Editing a minibinder against a Bacillus phosphoesterase

A glutamate on one of the target's helices offered a binder two things: a negative charge to pair with and a short carbon stem to lean on. Around it lay more acidic residues and a few hydrophobic ones. The target was a Bacillus phosphoesterase, possibly a single domain of it, and the binder had 81 residues. Every structure and binding effect described here was computed, and none was measured.

Target sequence: MLITAISDTHMPKKGRNLPELLVEYLEISDIIVHAGDWQDLSVYKELSSFGRLEGVFGNTDSGELKEMLKDKLILNLNGFKLGIVHGHGKGKTTEKRALASFADDKVDCLIYGHSHIPVLKKENGTLIINPGSPVDKRRQPRFSFAVIRVEEELSAEIVYFDKES

Starting binder: MEELERAYREAVEALLDILRANGIDTSEGEDNPDSPAVRRHLVEYPERSSLGGEDRELYLRRLAEYREARRRLREARAAAQ

Predicted structure:
């Protein structure tokens, strides 16, 4: 099972089109995950055209997206629990807030966003992922998204890329 | 829409024809041609197989046509929502 995880697209304000490299992964993914800050419903509709789309809202999302989406999700896939949350809020770091959202649920994988900083690490048996942003990298040197493989084990990578020419 | 769906189906069949000619079981691709697993298999086949020379070049040309047909169909379906 292949999952493409993205976050903080901020479309169309920060970019008009999904990057071609991302599209290649979306086309072959069993599930697409968006960890919040979509901006517009149009990007939700575009992502859903690729297949199964799961997502949460972020701090900049409004109205219709907040009505359609939840603030956190747990996916049960092949015996693994994947927790998704944006991680916005007050106090602590973004990552600590995201972890705290699942303190009672013991997830095998955490996917969060908000900071626009790509993260891939394993702590206390939990695979911790921030995809970064494929559209709005802020001060990061490169754009990014995450790829997660759900097999006998969970594995993940961050895919980094430069602006399309 | 019917023309885009036909073109996509033809592009899928062109790839399945090459798989069949190389002894690959295509029953899943025939039953569920638009599933993510089938799409992934069709895209990955040249890298996972011993396909080479002119056969590999033909497959890559058909794969490019498949990707374009799928893109057009996906965009048309999204616009219709």
């Amino acid at each position: 099972m292949l999952i493409t995880a993205i976050s903080d697209t901020h479309m169309p304000k920060k970019g008009r089109n999904l990057p071609e490299l991302l599209v290649e992964y979306l086309e072959i993914s069993d599930i697409i995950v968006h960890a919040g800050d979509w901006q517009d419903l149009s990007v939700y509709k575009e992502l859903s055209s690729f297949g199964r789309l799961e997502g949460v809202f972020g701090n900049t999302d409004s109205g219709e997206l907040k009505e359609m989406l939840k603030d956190k999700l747990i996916l049960n896939l092949n015996g693994f629990k994947l927790g998704i949350v944006h991680g916005h809020g007050k106090g602590k770091t973004t990552e600590k807030r995201a972890l705290a959202s699942f303190a009672d649920d013991k997830v095998d994988c955490l996917i969060y966003g908000h900071s626009h900083i790509p993260v891939l690490k394993k702590e206390n048996g939990t695979l911790i992922i921030n995809p970064g942003s494929p559209v709005d990298k802020r001060r990061q040197p490169r754009f990014s998204f995450a790829v997660i493989r759900v097999e006998e084990e969970l594995s993940a990578e961050i895919v980094y890329f430069d602006k399309e020419s | 829409m019917e023309e885009l769906e036909r073109a996509y189906r033809e592009a899928v069949e062109a790839l399945l024809d090459i798989l069949r000619a190389n002894g690959i079981d295509t029953s899943e691709g025939e039953d569920n041609p638009d599933s993510p697993a089938v799409r992934r298999h069709l895209v990955e086949y040249p890298e996972r197989s011993s396909l080479g020379g002119e056969d590999r070049e033909l497959y890559l040309r058909r794969l490019a046509e498949y990707r374009e047909a799928r893109r057009r169909l996906r965009e048309a379906r999204a616009a219709a929502q």

Each candidate carried edits to the binder and was compared with the baseline, the best design up to that point.

The first candidate changed proline 36 to isoleucine and arginine 40 to alanine. Pro36 had rested on target Ser29 and Asp30. Arg40 had lain against target Leu2 and Ile28, hydrogen-bonded to the Ile28 backbone and formed a salt bridge with Asp30. The candidate ranked lower and could not be placed reliably. Alanine can supply none of arginine's polar bonds, a likely cost, though the edits were not separated.

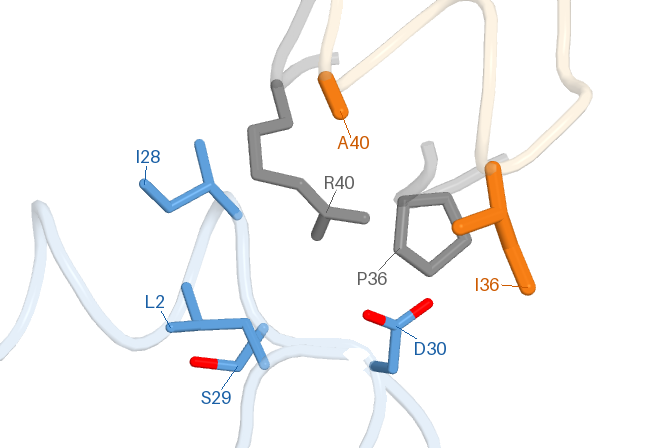
Proline 36 to isoleucine and arginine 40 to alanine, overlaid on the baseline pose, with old side chains gray, new ones orange, and target Leu2, Ile28, Ser29 and Asp30 blue. In every panel, a dashed line is a polar contact in that particular model; the text goes by what most predictions agree on, which may be fewer bonds.

Next came arginine 39 to tyrosine and glutamine 81 to leucine. Arg39 had hydrogen-bonded to the backbone of target Glu27, the glutamate introduced above, while Gln81 grazed target Lys45 and Ser48. Binding was predicted to be much weaker, and the pose was uncertain. Tyrosine may have been unable to reproduce the backbone bond.

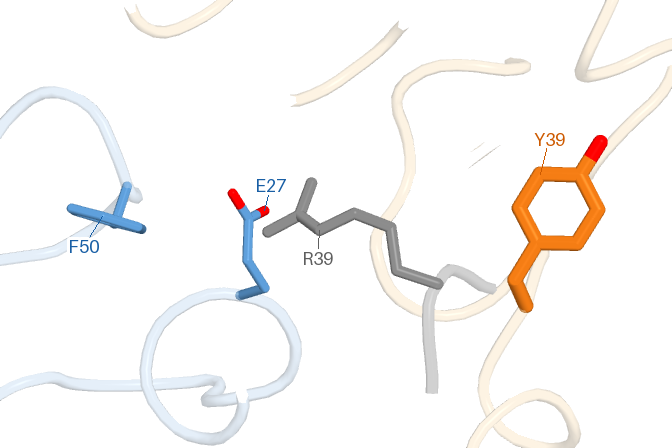
Arginine 39 to tyrosine, overlaid on the baseline pose near target Glu27 and Phe50.

Arginine 74 to tryptophan was paired with glutamine 81 to tyrosine, again replacing the lightly touching terminal residue. Arg74 had bridged to target Glu27 and pressed against it, Ser49 and Phe50. The predicted effect was negative, with no dependable pose. A rigid, neutral ring perhaps fitted poorly where a flexible cation had been.

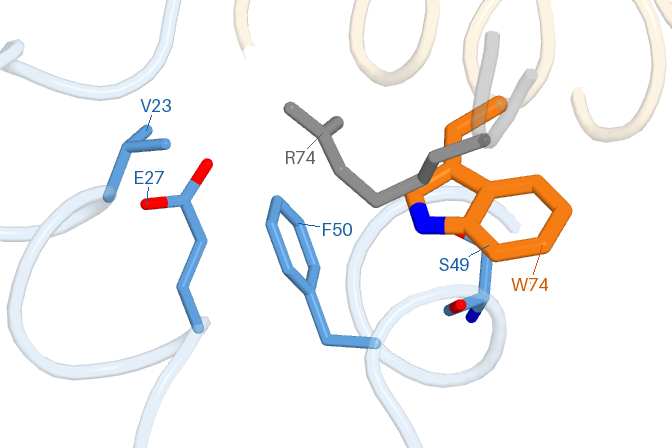
Arginine 74 to tryptophan, with target Val23, Glu27, Ser49 and Phe50.

Another candidate combined isoleucine 24 to valine, at a loop position without steady target contact, and arginine 70 to phenylalanine, which removed a salt bridge to target Glu27. It ranked higher and became the baseline. Phe70 lay against Glu27, binder Arg67 gained bridges to target Glu20 and Glu27, and Gln81 settled on target Lys45, although Arg74 stopped packing against Glu27. The ring may have covered the glutamate's stem while a neighbor took over its charge.

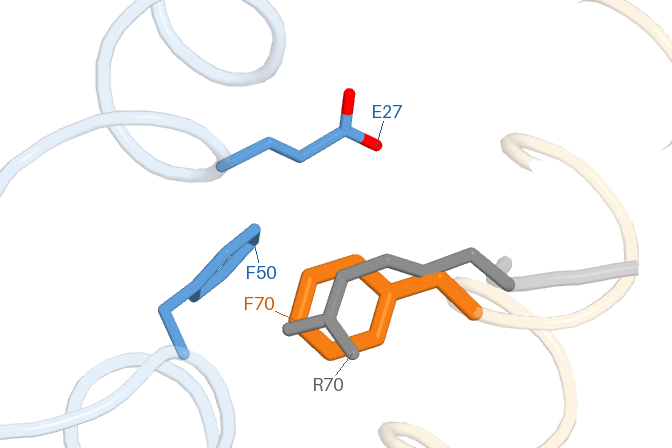
Arginine 70 to phenylalanine, with target Glu27 and Phe50.

Glutamate 44 to aspartate shortened a residue that brushed target Ile28, and phenylalanine 70 to leucine replaced the ring on Glu27. The pair was predicted to weaken binding. Leu70 still met Glu27, but Asp44 had no steady contact, and the Arg39 backbone bond, the Arg67 bridge to Glu20 and the Gln81 packing disappeared. Either smaller side chain might have shifted the fit.

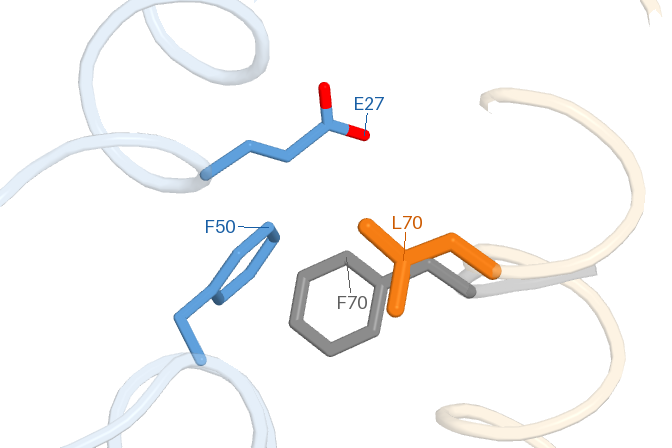
Phenylalanine 70 to leucine, with target Glu27 and Phe50.

Arginine 40 to tryptophan, at the contact with target Leu2, Ile28 and Asp30, came with alanine 78 to tyrosine, where alanine had barely reached target Lys45, Glu46 and Ser49. This candidate ranked far lower, and its placement was unresolved. As with alanine, losing the charge at position 40 was a plausible cause.

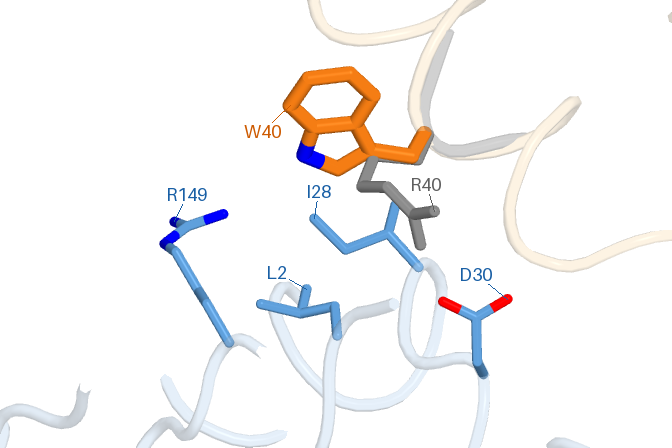
Arginine 40 to tryptophan, overlaid on the baseline pose near target Leu2, Ile28, Asp30 and Arg149.

Valine 24 to isoleucine restored the original noncontacting residue, while arginine 40 to lysine kept a positive charge at the Asp30 bridge. The predicted effect was strongly negative, with no trustworthy pose. Charge alone may not suffice, since arginine's broad tip can bond to a carboxylate and a backbone oxygen together. The reversal at position 24 could also have contributed.

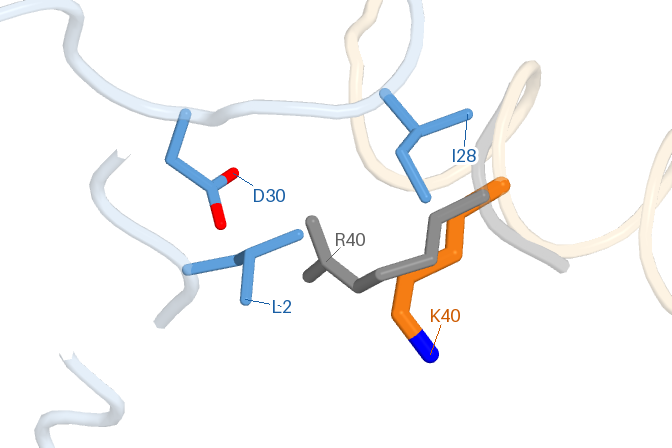
Arginine 40 to lysine, with target Leu2, Ile28 and Asp30.

Glutamate 44 to aspartate and alanine 78 to tyrosine were then tried together, both at lightly touching positions. The candidate was predicted to bind more weakly. Tyr78 packed against target Lys45 and Glu46, but Asp44 lost touch with Ile28 and the Arg67 bridge to Glu20 broke. Both Asp44 candidates lost that bridge, casting suspicion on the shared edit.

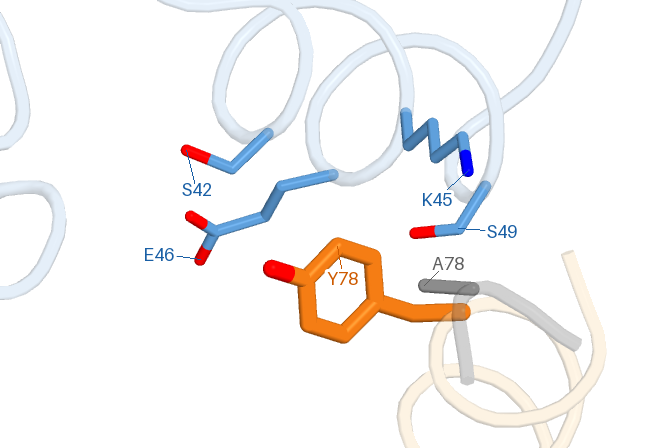
Alanine 78 to tyrosine, with target Ser42, Lys45, Glu46 and Ser49.

Proline 36 to glutamine and phenylalanine 70 to leucine altered the contacts with target Ser29 and Asp30, and with Glu27, respectively. They were predicted to weaken binding greatly, and no clear pose emerged. Like isoleucine, glutamine may have been too bulky at position 36, though losing the ring could also have mattered.

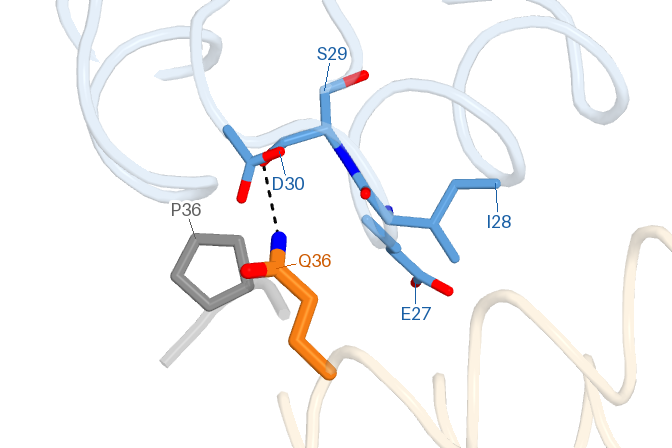
Proline 36 to glutamine, overlaid on the baseline pose near target Glu27, Ile28, Ser29 and Asp30.

Serine 50 to asparagine changed a noncontacting loop residue, and arginine 67 to valine removed bridges to target Glu20 and Glu27. The predicted effect was positive, and both edits were kept. Val67 only skimmed Glu27, but binder Arg71 now bridged to Glu20 and lay against Glu27. Arg71 may have served this acidic patch better, enough to offset the lost Gln81 packing and binder Arg48 drawing near the like-charged target Arg149.

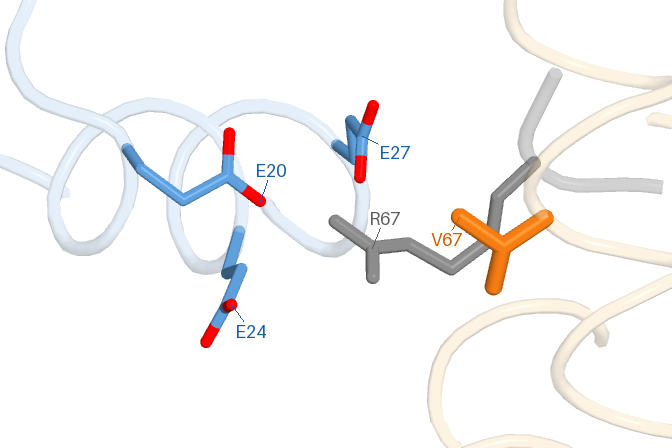
Arginine 67 to valine, with target Glu20, Glu24 and Glu27.

Proline 36 to alanine, beside target Ser29 and Asp30, accompanied alanine 78 to leucine, where alanine now grazed only Ser49. Predicted to bind more tightly, this candidate became the baseline. Ala36 kept the Asp30 contact, Leu78 packed against target Lys45, Glu46 and Ser49, and Arg48 moved away from Arg149. Leucine probably filled a gap along the carbon portions of those polar residues, though either edit could have helped.

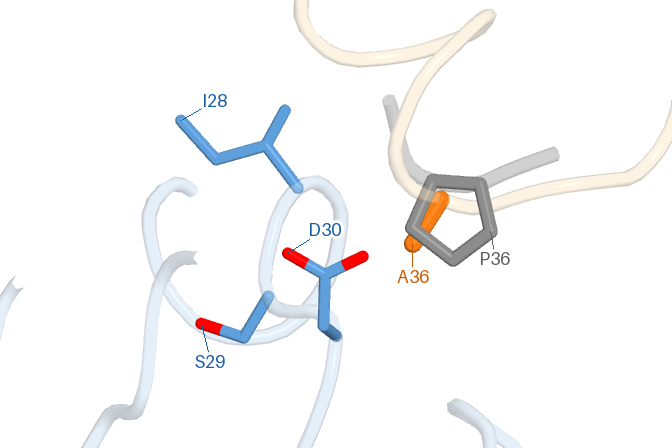
Proline 36 to alanine, with target Ile28, Ser29 and Asp30.

Glutamate 44 to lysine reversed a charge near target Ile28, and arginine 71 to serine removed the side chain then bridging Glu20 and Glu27. The candidate ranked much lower. The binder adopted a different pose, with Lys44 hydrogen-bonded to the target's Phe50 backbone and Ser71 to its Arg149. Losing the bridges may have released the original arrangement.

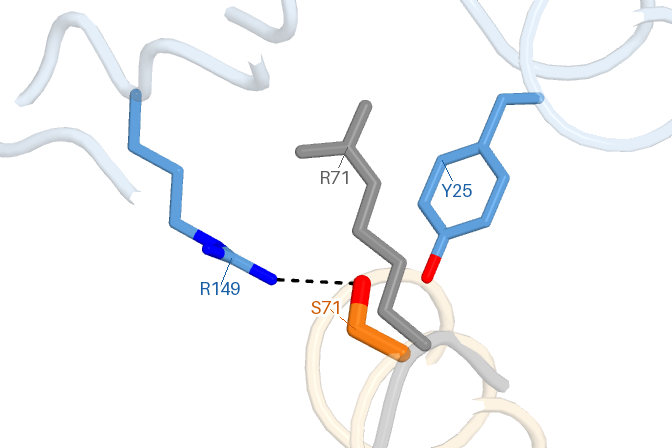
Arginine 71 to serine, with the old binder overlaid on the new pose near target Tyr25 and Arg149.

Phenylalanine 70 to arginine and leucine 78 to arginine replaced the packing on target Glu27 and on Lys45, Glu46 and Ser49. Much weaker binding was predicted, without a settled pose. Both spots seemed to prefer nonpolar cover despite the nearby acids, and Lys45 may have repelled Arg78.

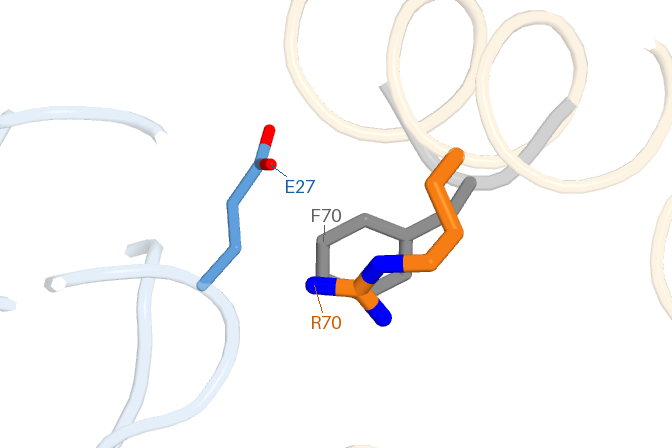
Phenylalanine 70 to arginine, overlaid on the baseline pose near target Glu27.

Asparagine 22 to arginine and aspartate 31 to arginine changed two residues with no steady target contact. The pair was predicted to strengthen binding and was carried forward. Neither arginine gained a lasting contact, so the interface did not explain the result. Longer-range attraction to the acidic site was one possibility.

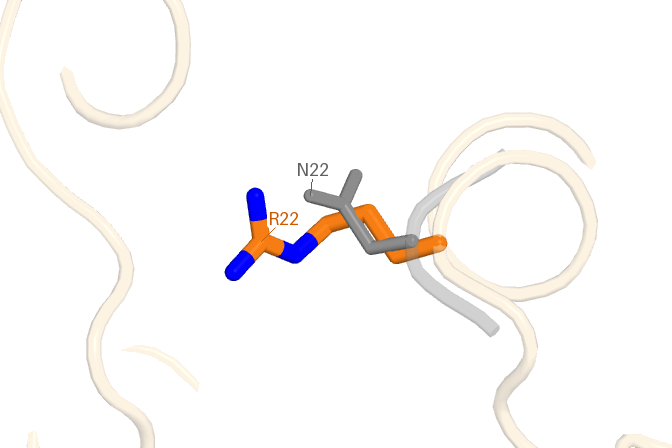
Asparagine 22 to arginine, with no target residue close enough to draw.

Alanine 37 to tyrosine enlarged a residue that brushed target Asp30, and arginine 39 to histidine replaced one that leaned on Glu27 and bonded to its backbone. The candidate ranked far lower and had no reliable placement. Histidine, like tyrosine before it, may have missed the backbone bond, or Tyr37 may have crowded the interface.

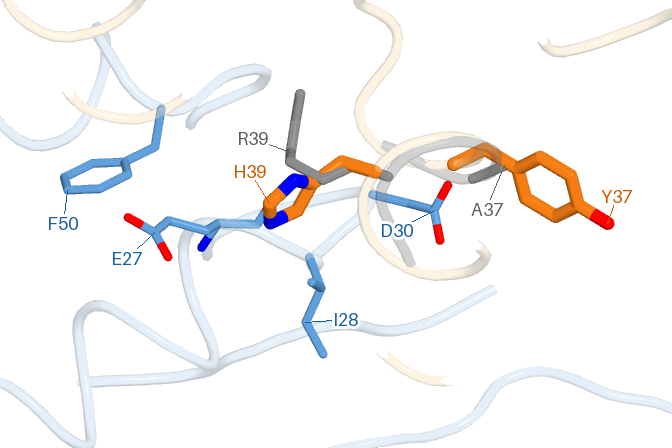
Arginine 39 to histidine and alanine 37 to tyrosine, overlaid on the baseline pose near target Glu27, Ile28, Asp30 and Phe50.

The best design was therefore the baseline that gained Arg22 and Arg31, which also carried Val24, Ala36, Asn50, Val67, Phe70 and Leu78. It ranked far higher than the start, with a confidently predicted interface.

Final binder: MEELERAYREAVEALLDILRARGVDTSEGERNPDSAAVRRHLVEYPERSNLGGEDRELYLRRLAEYVEAFRRLREARLAAQ

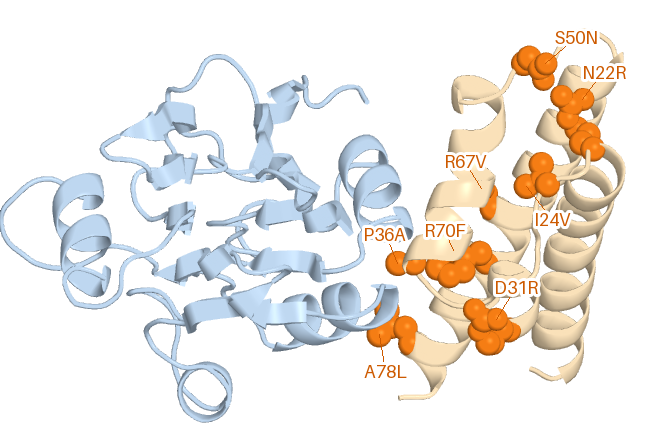
The final complex, with the target pale blue, the binder pale orange and side chains that differ from the start as orange spheres.

Against this target, the predictions favored arginines with specific partners: binder Arg39 at the Glu27 backbone, Arg40 at the Ile28 backbone and Asp30, Arg71 across Glu20 and Glu27, and Arg74 against Ser49 and Phe50. Around them, they favored nonpolar packing, with Phe70 on Glu27, Val43 on Ile28, Leu78 over Lys45, Glu46 and Ser49, and a compact residue at position 36 beside Asp30. They disfavored replacing those four arginines, even with lysine at position 40, as well as bulk at 36, aspartate at 44 and arginine at 70 and 78. Binder Arg48 again sat near target Arg149 in the final model, a possible repulsion left untested. Because edits always came in pairs, each single-position preference remained an inference.